# Designing a minibinder against PhoU

The target is PhoU, a phosphate-specific transport system accessory protein from an Actinomycetes bacterium; the sequence used may cover only one domain.

Target sequence: MRSVFQDELDGVSQTLVDLSNMVSASIKKSTHALIDSDLSAAEEVISEDEKIDLVQHDLDAHIIDIIARQQPVASDLRALVTALRMSADLERMGDLSHHVAKLTRFRHPEPVVPAELKDLVHHMGTVAENLSRKVATVIETRDTAMALQVEKDDDEMDGLHRQLLGNITNASWTHGVESAIDITLLGRYYERFADHAVSVSRRVYFLVTGTFAG

Starting minibinder, 92 residues: SIIEKYRKERRIDDIEDVAENIKENIKFFFKNKNNTNHLAVNFLMFILKILRKDPGITKDELLKVLKVHLPDFSEEIIEKIMERWEEIKEIV

The predicted pose of the binder on its target:
């Protein structure tokens, strides 16, 4: 028999899954806009960020209302507090995707990413998209093996980020200081995006197992 | 108020700690002076380190510390990076 409280927890979980999918679509589109210098796609990401913000704010208000009305204790309260923290992680991921799009718009019609770095940056975007899609599945299914795989997949992002910074600091860099600053910030956007995805997966793992991964 | 006075006094001490941190890190980062892009990237990464240690420092406070302790560091690089201050604060 399902209680009203369990129905509300399921609703919270579904909204977190929806946010994860929205964030995944956002980083995918912002990466394509970045690589192709597509102003129209960048502006779509920027305008769609308002929807992500609204869903996240409504979710937080809903969780707080559940706490006030149901007065949960122990593990139930922990689950709702954990949901608030995952909501914050997902909102940050949306913000980072938004910054990628804003950089694209800022430099348009000039490309942000030099031609020789486009494959590397596209690969970083693919890793970010895949991480956020796995996060949606981890939240939905509570799959702890997939949660551990998200942490392992982040090693690829770390390697790509180091490779990106190595190119900027190479003596053969010819694109100037402003481009070096842009690419440094861009690398941090993707690296931080991946960090938040790992954070969400670690929270689910701990919620299910009572232990930290690793 | 007394709370505001206490915070102001604490911020003065924090600025001097930031100055010492700058001195220690800049000697390391300046070894490769022949690459302007390397200097800019390392300086940006250095600014991120400072912000992680002292997230309350303002742009103007940091600029004052840099002017005192690094008067000969490239003003152009500092200006280009400080134009991105809000973006930098977002990724600390």
């Amino acid at each position: 028999m399902r209680s009203v409280f369990q129905d509300e927890l399921d609703g919270v979980s579904q909204t977190l899954v929806d946010l994860s999918n929205m964030v995944s679509a956002s980083i995918k589109k912002s990466t394509h806009a970045l690589i192709d210098s597509d102003l129209s796609a960048a502006e779509e990401v920027i305008s769609e960020d308002e929807k992500i913000d609204l869903v996240q704010h409504d979710l937080d208000a809903h969780i707080i209302d559940i706490i006030a009305r149901q007065q949960p204790v122990a593990s139930d309260l922990r689950a709702l507090v954990t949901a608030l923290r995952m909501s914050a992680d997902l909102e940050r991921m949306g913000d980072l995707s938004h910054h990628v799009a804003k950089l694209t718009r800022f430099r348009h019609p000039e490309p942000v990413v030099p031609a020789e770095l486009k494959d590397l940056v596209h690969h970083m975007g693919t890793v970010a998209e895949n991480l956020s899609r796995k996060v949606a599945t981890v939240i939905e299914t509570r799959d702890t093996a997939m949660a551990l795989q998200v942490e392992k997949d982040d090693d690829e992002m770390d390697g790509l980020h180091r490779q990106l910074l190595g190119n900027i600091t190479n003596a053969s860099w010819t694109h100037g200081v402003e481009s070096a600053i842009d690419i440094t910030l861009l690398g941090r956007y993707y690296e931080r995006f991946a960090d938040h995805a790992v954070s969400v997966s670690r929270r689910v793992y701990f919620l299910v197992t009572g232990t930290f991964a690793g | 108020s007394i709370i505001e006075k206490y915070r102001k006094e604490r911020r003065i001490d924090d600025i001097e700690d930031v100055a010492e941190n700058i001195k220690e890190n800049i000697k390391f980062f300046f070894k490769n002076k022949n690459n302007t892009n390397h200097l800019a990237v390392n300086f940006l990464m250095f600014i991120l380190k400072i912000l992680r240690k002292d997230p309350g420092i303002t742009k103007d406070e940091l600029l004052k510390v840099l002017k005192v302790h690094l008067p000969d560091f490239s003003e152009e690089i500092i200006e280009k990076i400080m134009e991105r201050w809000e973006e930098i604060k977002e990724i600390v």

The site is mostly helical. It runs from the target's Thr169 and Trp173, across a largely nonpolar stretch formed by Val177, Ile181, Thr184 and Leu185, to Arg188, Tyr189 and nearby Arg92. The binder meets it with helices 2 and 4.

Nothing here is measured: all structures and effects on binding are a model's predictions. Each variant is built on, and compared with, the best design so far, called the current lead.

## The paired faces of helices 2 and 4

A40Y ranks about the same as the starting design. In helix 2, Ala40 only grazes the target's Val177, whereas tyrosine rests against it. However, the binder's Thr36 loses Val177 and its Asn37 loses Trp173, so the ring may simply trade one contact for others.

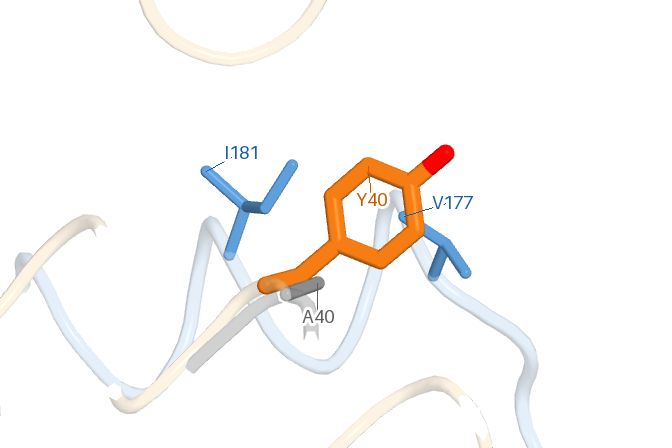
A40Y beside the target's Val177 and Ile181, with the old side chain gray, the new one orange and target residues blue. Each close-up shows one of several predicted models, with close polar atoms joined by dashes; the text goes by what most predictions agree on, which may be fewer bonds.

E87R is also neutral by the score. Glu87, in helix 4, lies against the target's Leu185 and hydrogen-bonds to its Tyr189. Arginine reaches Leu103 and Phe106 instead, an apparently even exchange.

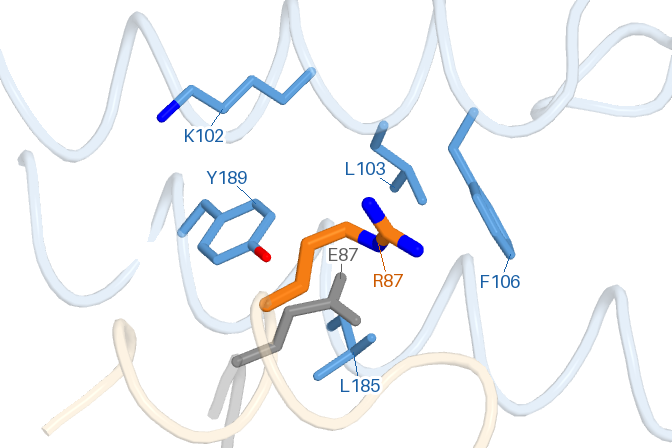
E87R with the target's Leu103, Phe106, Leu185 and Tyr189.

H38L + L48E + K80F ranks far worse, and the model cannot place the binder reliably. In the lead, His38 touches the target's Thr169, Leu48 brushes Arg188, and Lys80 lies on Val177 while forming a salt bridge with Glu178. Phenylalanine cannot make that bridge, but any of the three substitutions could be responsible.

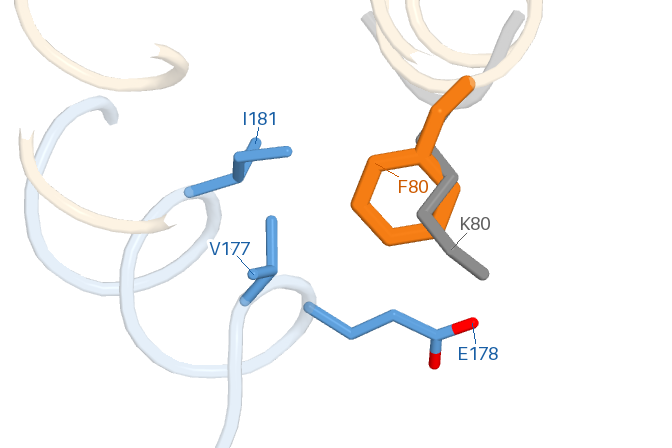
K80F near the target's Val177, Glu178 and Ile181.

With E90R, the ranking holds level. Near the end of helix 4, arginine keeps Glu90's backbone hydrogen bond to the target's Arg92, and adds a salt bridge to Asp95 and a hydrogen bond to His99. Exposed polar pairs compete with water, which may explain the lack of benefit.

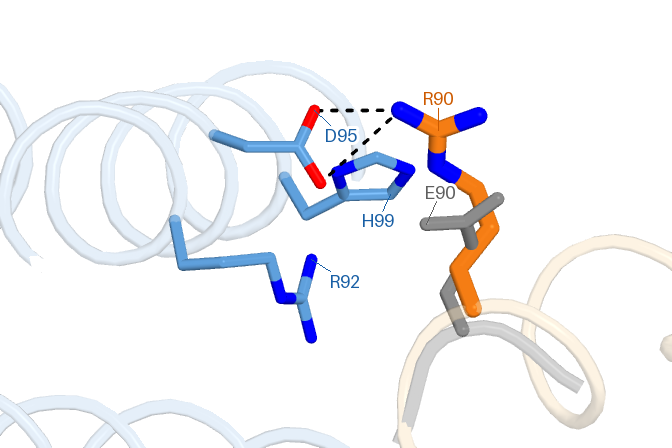
E90R with the target's Arg92, Asp95 and His99.

I81V + R84E + E90D brings a large predicted loss and leaves the binding mode uncertain. In the lead, Ile81 and Arg84 both cover the target's Ile181, Arg84 pairs with Asp182, and Glu90 bonds to Arg92 through backbone. Glutamate at 84 would put like charges together at Asp182, a plausible cause, though it is not tested alone.

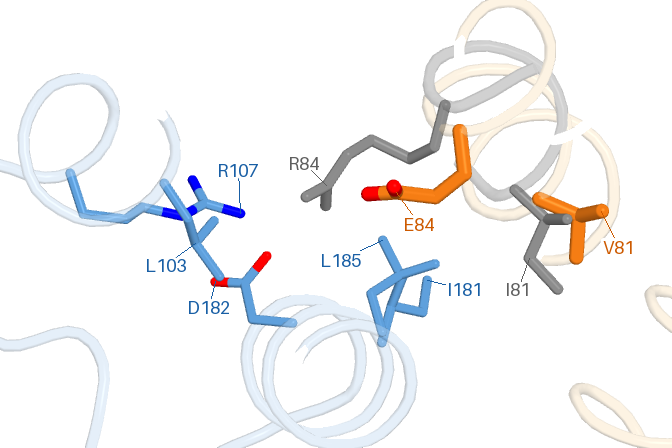
R84E and I81V laid onto the earlier design's pose, with the target's Arg107, Ile181, Asp182 and Leu185.

M45Y + R84K + V92Q is far inferior by the score, with no dependable docking. The binder's Met45 and terminal Val92 make only glancing contact with the target's Thr184 and Arg192, respectively. Lysine keeps the charge of Arg84 but lacks its flat, multiply hydrogen-bonding tip. That could matter, as could the bulk of tyrosine at 45.

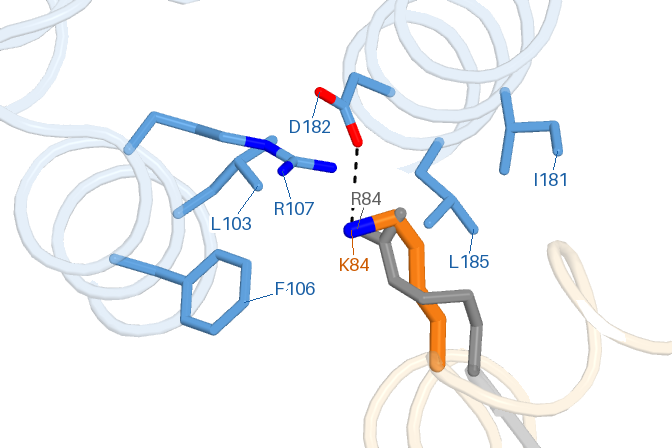
R84K near the target's Ile181, Asp182 and Leu185.

## Helix 2 and its neighbors

N37H ranks better and becomes the current lead. Early in helix 2, Asn37 contacts the target's Trp173 and Ala180 and hydrogen-bonds to the backbone of Val177. Histidine nestles against Thr169, Trp173 and Val177, bonding to the backbone of Asn170 instead. A flat ring with polar nitrogens seems to suit this loop region, which offers both side chains to lean on and available backbone.

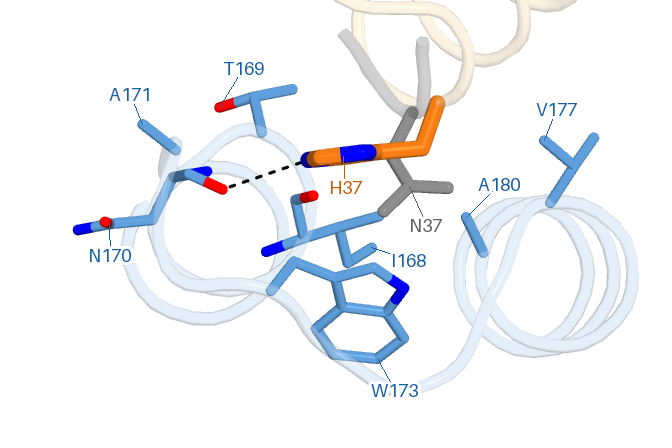
N37H among the target's Thr169, Asn170, Trp173, Val177 and Ala180.

L44G is predicted to destabilize the complex severely, and no trustworthy arrangement emerges. Leu44, midway along helix 2, sits on the target's Thr184 and Leu185. Glycine removes the side chain and favors helices poorly, so lost packing and a looser helix may both contribute.

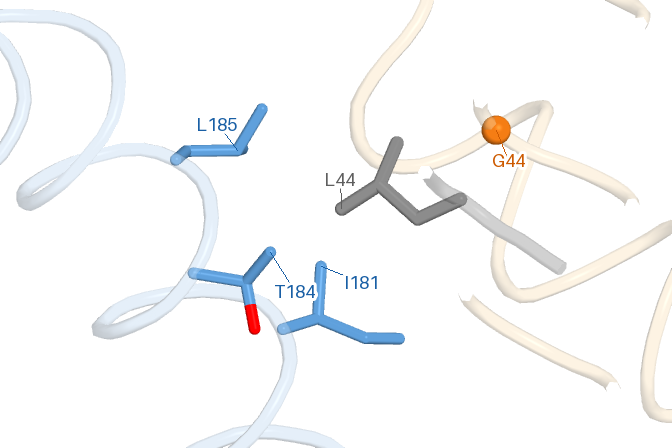
L44G laid onto the earlier design's pose, with the target's Ile181, Thr184 and Leu185.

K49D leaves the ranking essentially unchanged. Neither lysine nor aspartate at this helix 2 position keeps a steady contact with the target, probably why reversing the charge matters little.

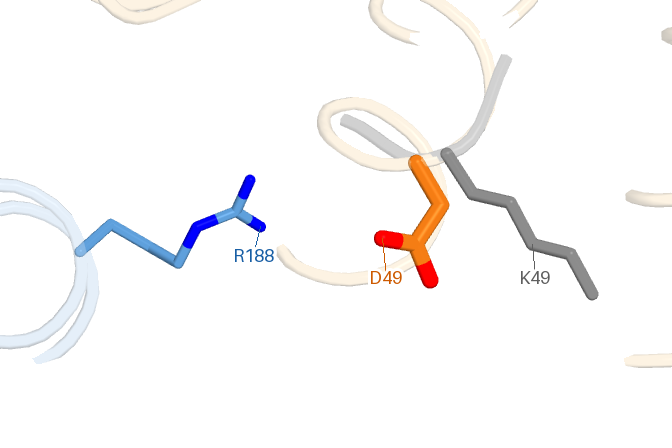
K49D and the target's Arg188.

For V41A + R84Y + I91V, the predicted loss is large and the binder's placement unresolved. The lead's Val41 contacts the target's Ile168 and Thr169, and its Ile91 contacts Arg188 and Tyr189. Both side chains shrink, while tyrosine at 84 cannot form the salt bridge to Asp182. Every replacement of Arg84 has accompanied a steep drop, though always alongside other substitutions.

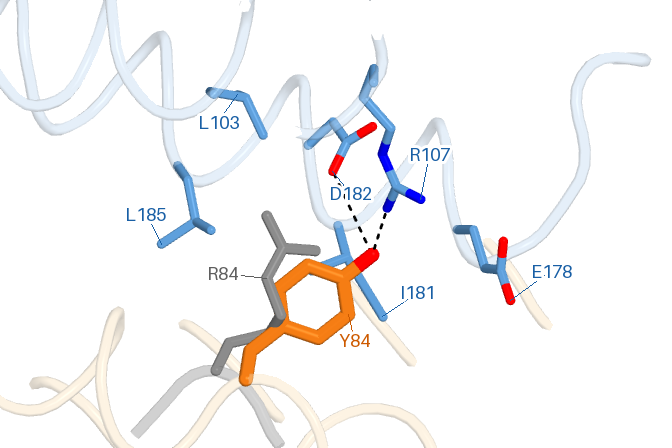
R84Y near the target's Glu178, Ile181, Asp182 and Leu185.

T36A is superior by the score and is carried forward with N37H. Thr36 rests on the target's Val177, which alanine hardly reaches, so the contacts do not explain the gain. Alanine's stronger preference for helices may help at the start of helix 2.

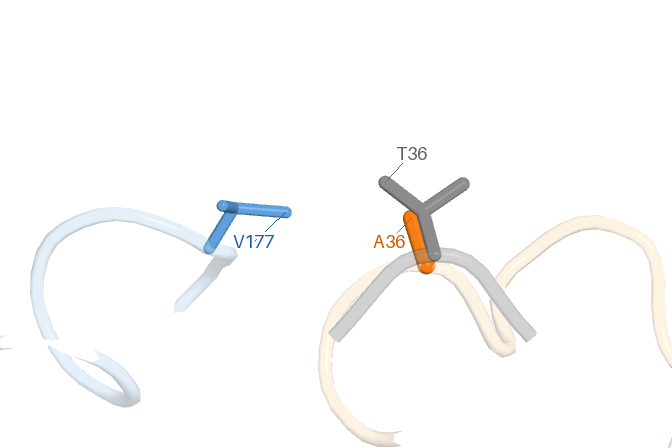
T36A beside the target's Val177.

## The central patch and the C-terminal end

L39N + I88A + V92L ranks much worse, without a convincing bound structure. In the lead, Leu39 has no lasting target contact, Ile88 skims the target's Leu185, and Val92 makes a backbone hydrogen bond with Arg192. These sparse contacts explain little; removing hydrophobic bulk at 39 and 88 might disturb the binder's own fold.

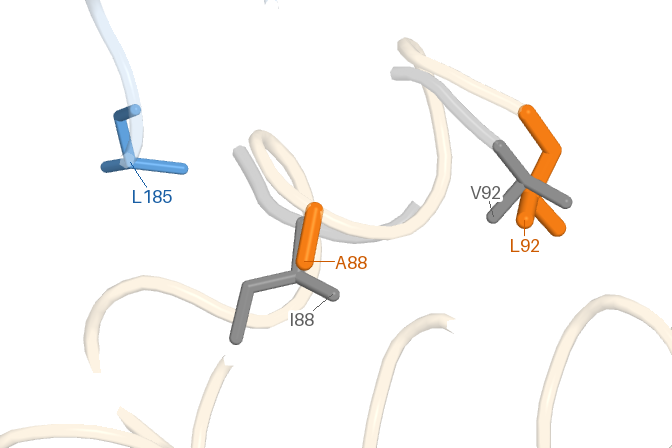
V92L and I88A with the target's Leu185.

R7E + L44T + I81V is predicted to stabilize the complex, and all three substitutions enter the current lead. Position 7, in helix 1, has no steady target contact before or after. Thr44 keeps the target's Thr184 but gives up Leu185, and Val81 still covers Ile181. Meanwhile the binder's Ala40, Val41 and Met45 gain packing on Ile181, Ala180 and Thr184, respectively.

Smaller side chains may let helix 2 settle closer, with threonine preserving contact that glycine could not, though no single substitution can take the credit. The result also suggests that I81V alone did not cause the earlier drop.

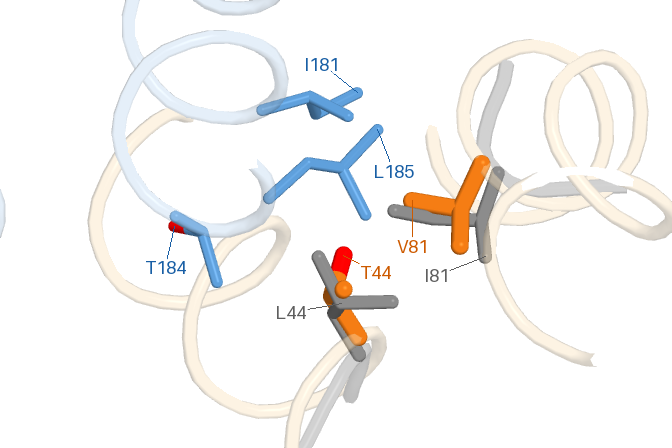
L44T and I81V against the target's Ile181, Thr184 and Leu185.

I88V + E90I + V92A produces a steep predicted loss, and the model settles on no clear pose. The lead's Glu90 now hydrogen-bonds to the target's His99, which an isoleucine side chain cannot do. Ile88, at the edge of the target's Leu185, and Val92, bonded through backbone to Arg192, both shrink. Their separate effects are unknown.

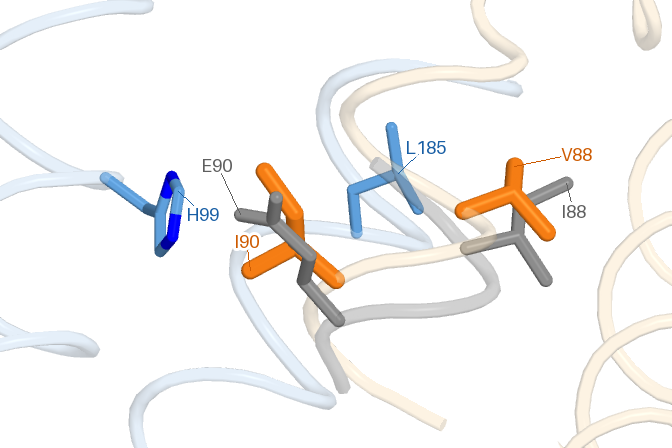
E90I and I88V with the target's His99 and Leu185.

E87D + E90S + I91A gives a predicted gain and becomes the current lead. Asp87 only brushes the target's Leu185, where Glu87 packed. Ser90 retains the backbone bond to Arg92 and the packing on His99, but trades a hydrogen bond with His99 for one with Tyr189. Ala91 gives up Ile91's contacts with Arg92, Leu185 and Arg192, yet stays against Arg188 and Tyr189.

Both Ala91 and the binder's Val92 now make backbone hydrogen bonds with the target's Arg188. Together, the shorter side chains may let the end of helix 4 approach this arginine, whose charge suits exposed carbonyls.

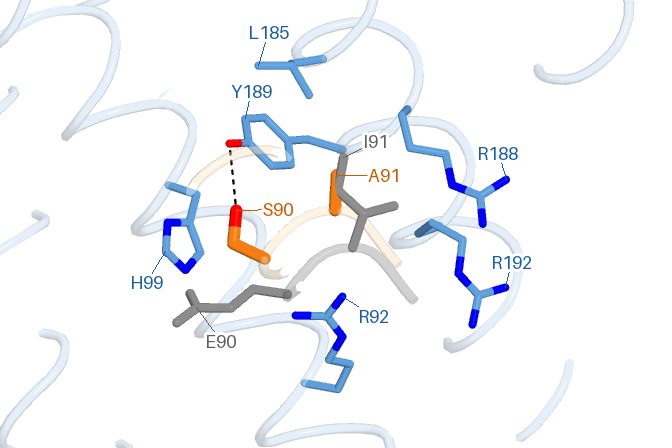
I91A and E90S among the target's Arg92, His99, Arg188, Tyr189 and Arg192.

## The middle of helix 2 and the periphery

A40R is markedly inferior by the score. Ala40 now sits on the target's Ile181; arginine contacts Val177 instead, and the binder's Leu48 loses Arg188. Tyrosine was tolerated here in the starting design, so size alone is a doubtful explanation. A charge beside nonpolar residues may be costly, or the interface may now leave less room.

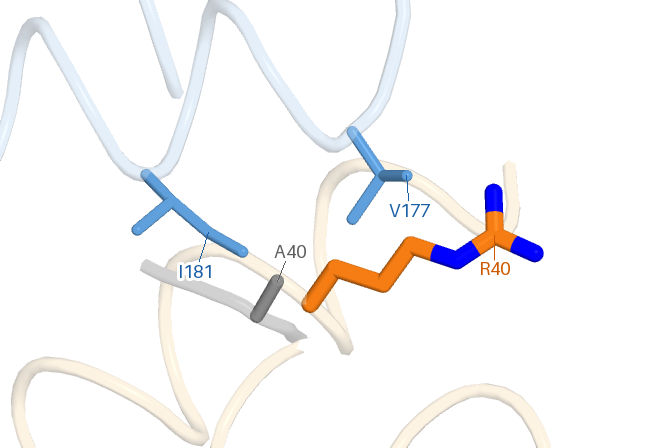
A40R beside the target's Val177 and Ile181.

E61D yields neither a predicted gain nor a loss. This conservative substitution lies in helix 3, where neither side chain steadily contacts the target.

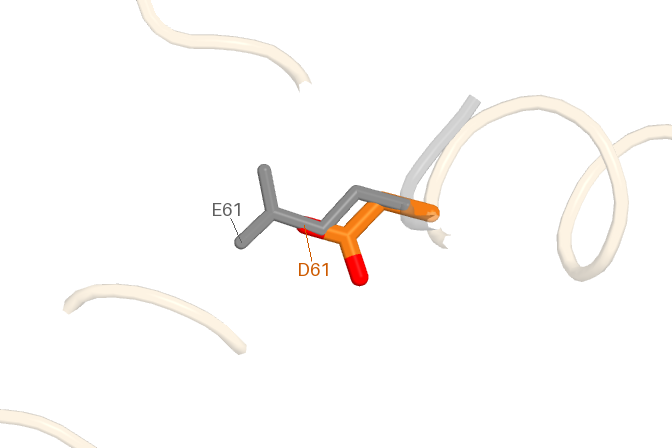
E61D, with no target residue close enough to be drawn.

## The interface as a whole

The best design carries R7E + T36A + N37H + L44T + I81V + E87D + E90S + I91A. It ranks far better than the start, and its predicted interface is confident.

Best design: SIIEKYEKERRIDDIEDVAENIKENIKFFFKNKNNAHHLAVNFTMFILKILRKDPGITKDELLKVLKVHLPDFSEEIIEKVMERWEDIKSAV

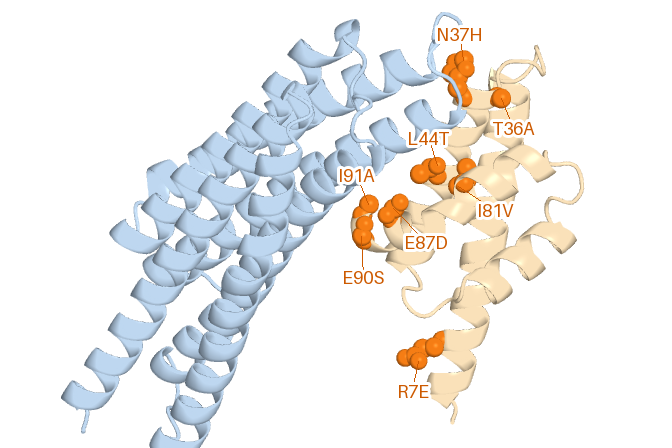
The final complex, with the target pale blue, the binder pale orange and side chains that differ from the start as orange spheres.

At the target's Thr169–Trp173 loop region, the predictions favor histidine at binder position 37 and alanine at 36, each supported by a single substitution. Across the target's Ile168, Ala180, Ile181 and Thr184, they favor compact side chains: Ala40, Val41, Thr44 and Val81. The binder's Ile88 covers Leu185, while its Lys80 and Arg84 pair with the target's Glu178 and Asp182. Near the target's Arg188 and Tyr189, they favor small residues at 90 and 91, with the binder's terminal backbone available for hydrogen bonding. Apart from position 40, these latter preferences rest largely on combined substitutions and modelled contacts.

The clearest predicted liabilities are glycine at 44 and arginine at 40. Replacing Lys80 or Arg84, or trimming Ile88, also looks risky, although none was tested in isolation.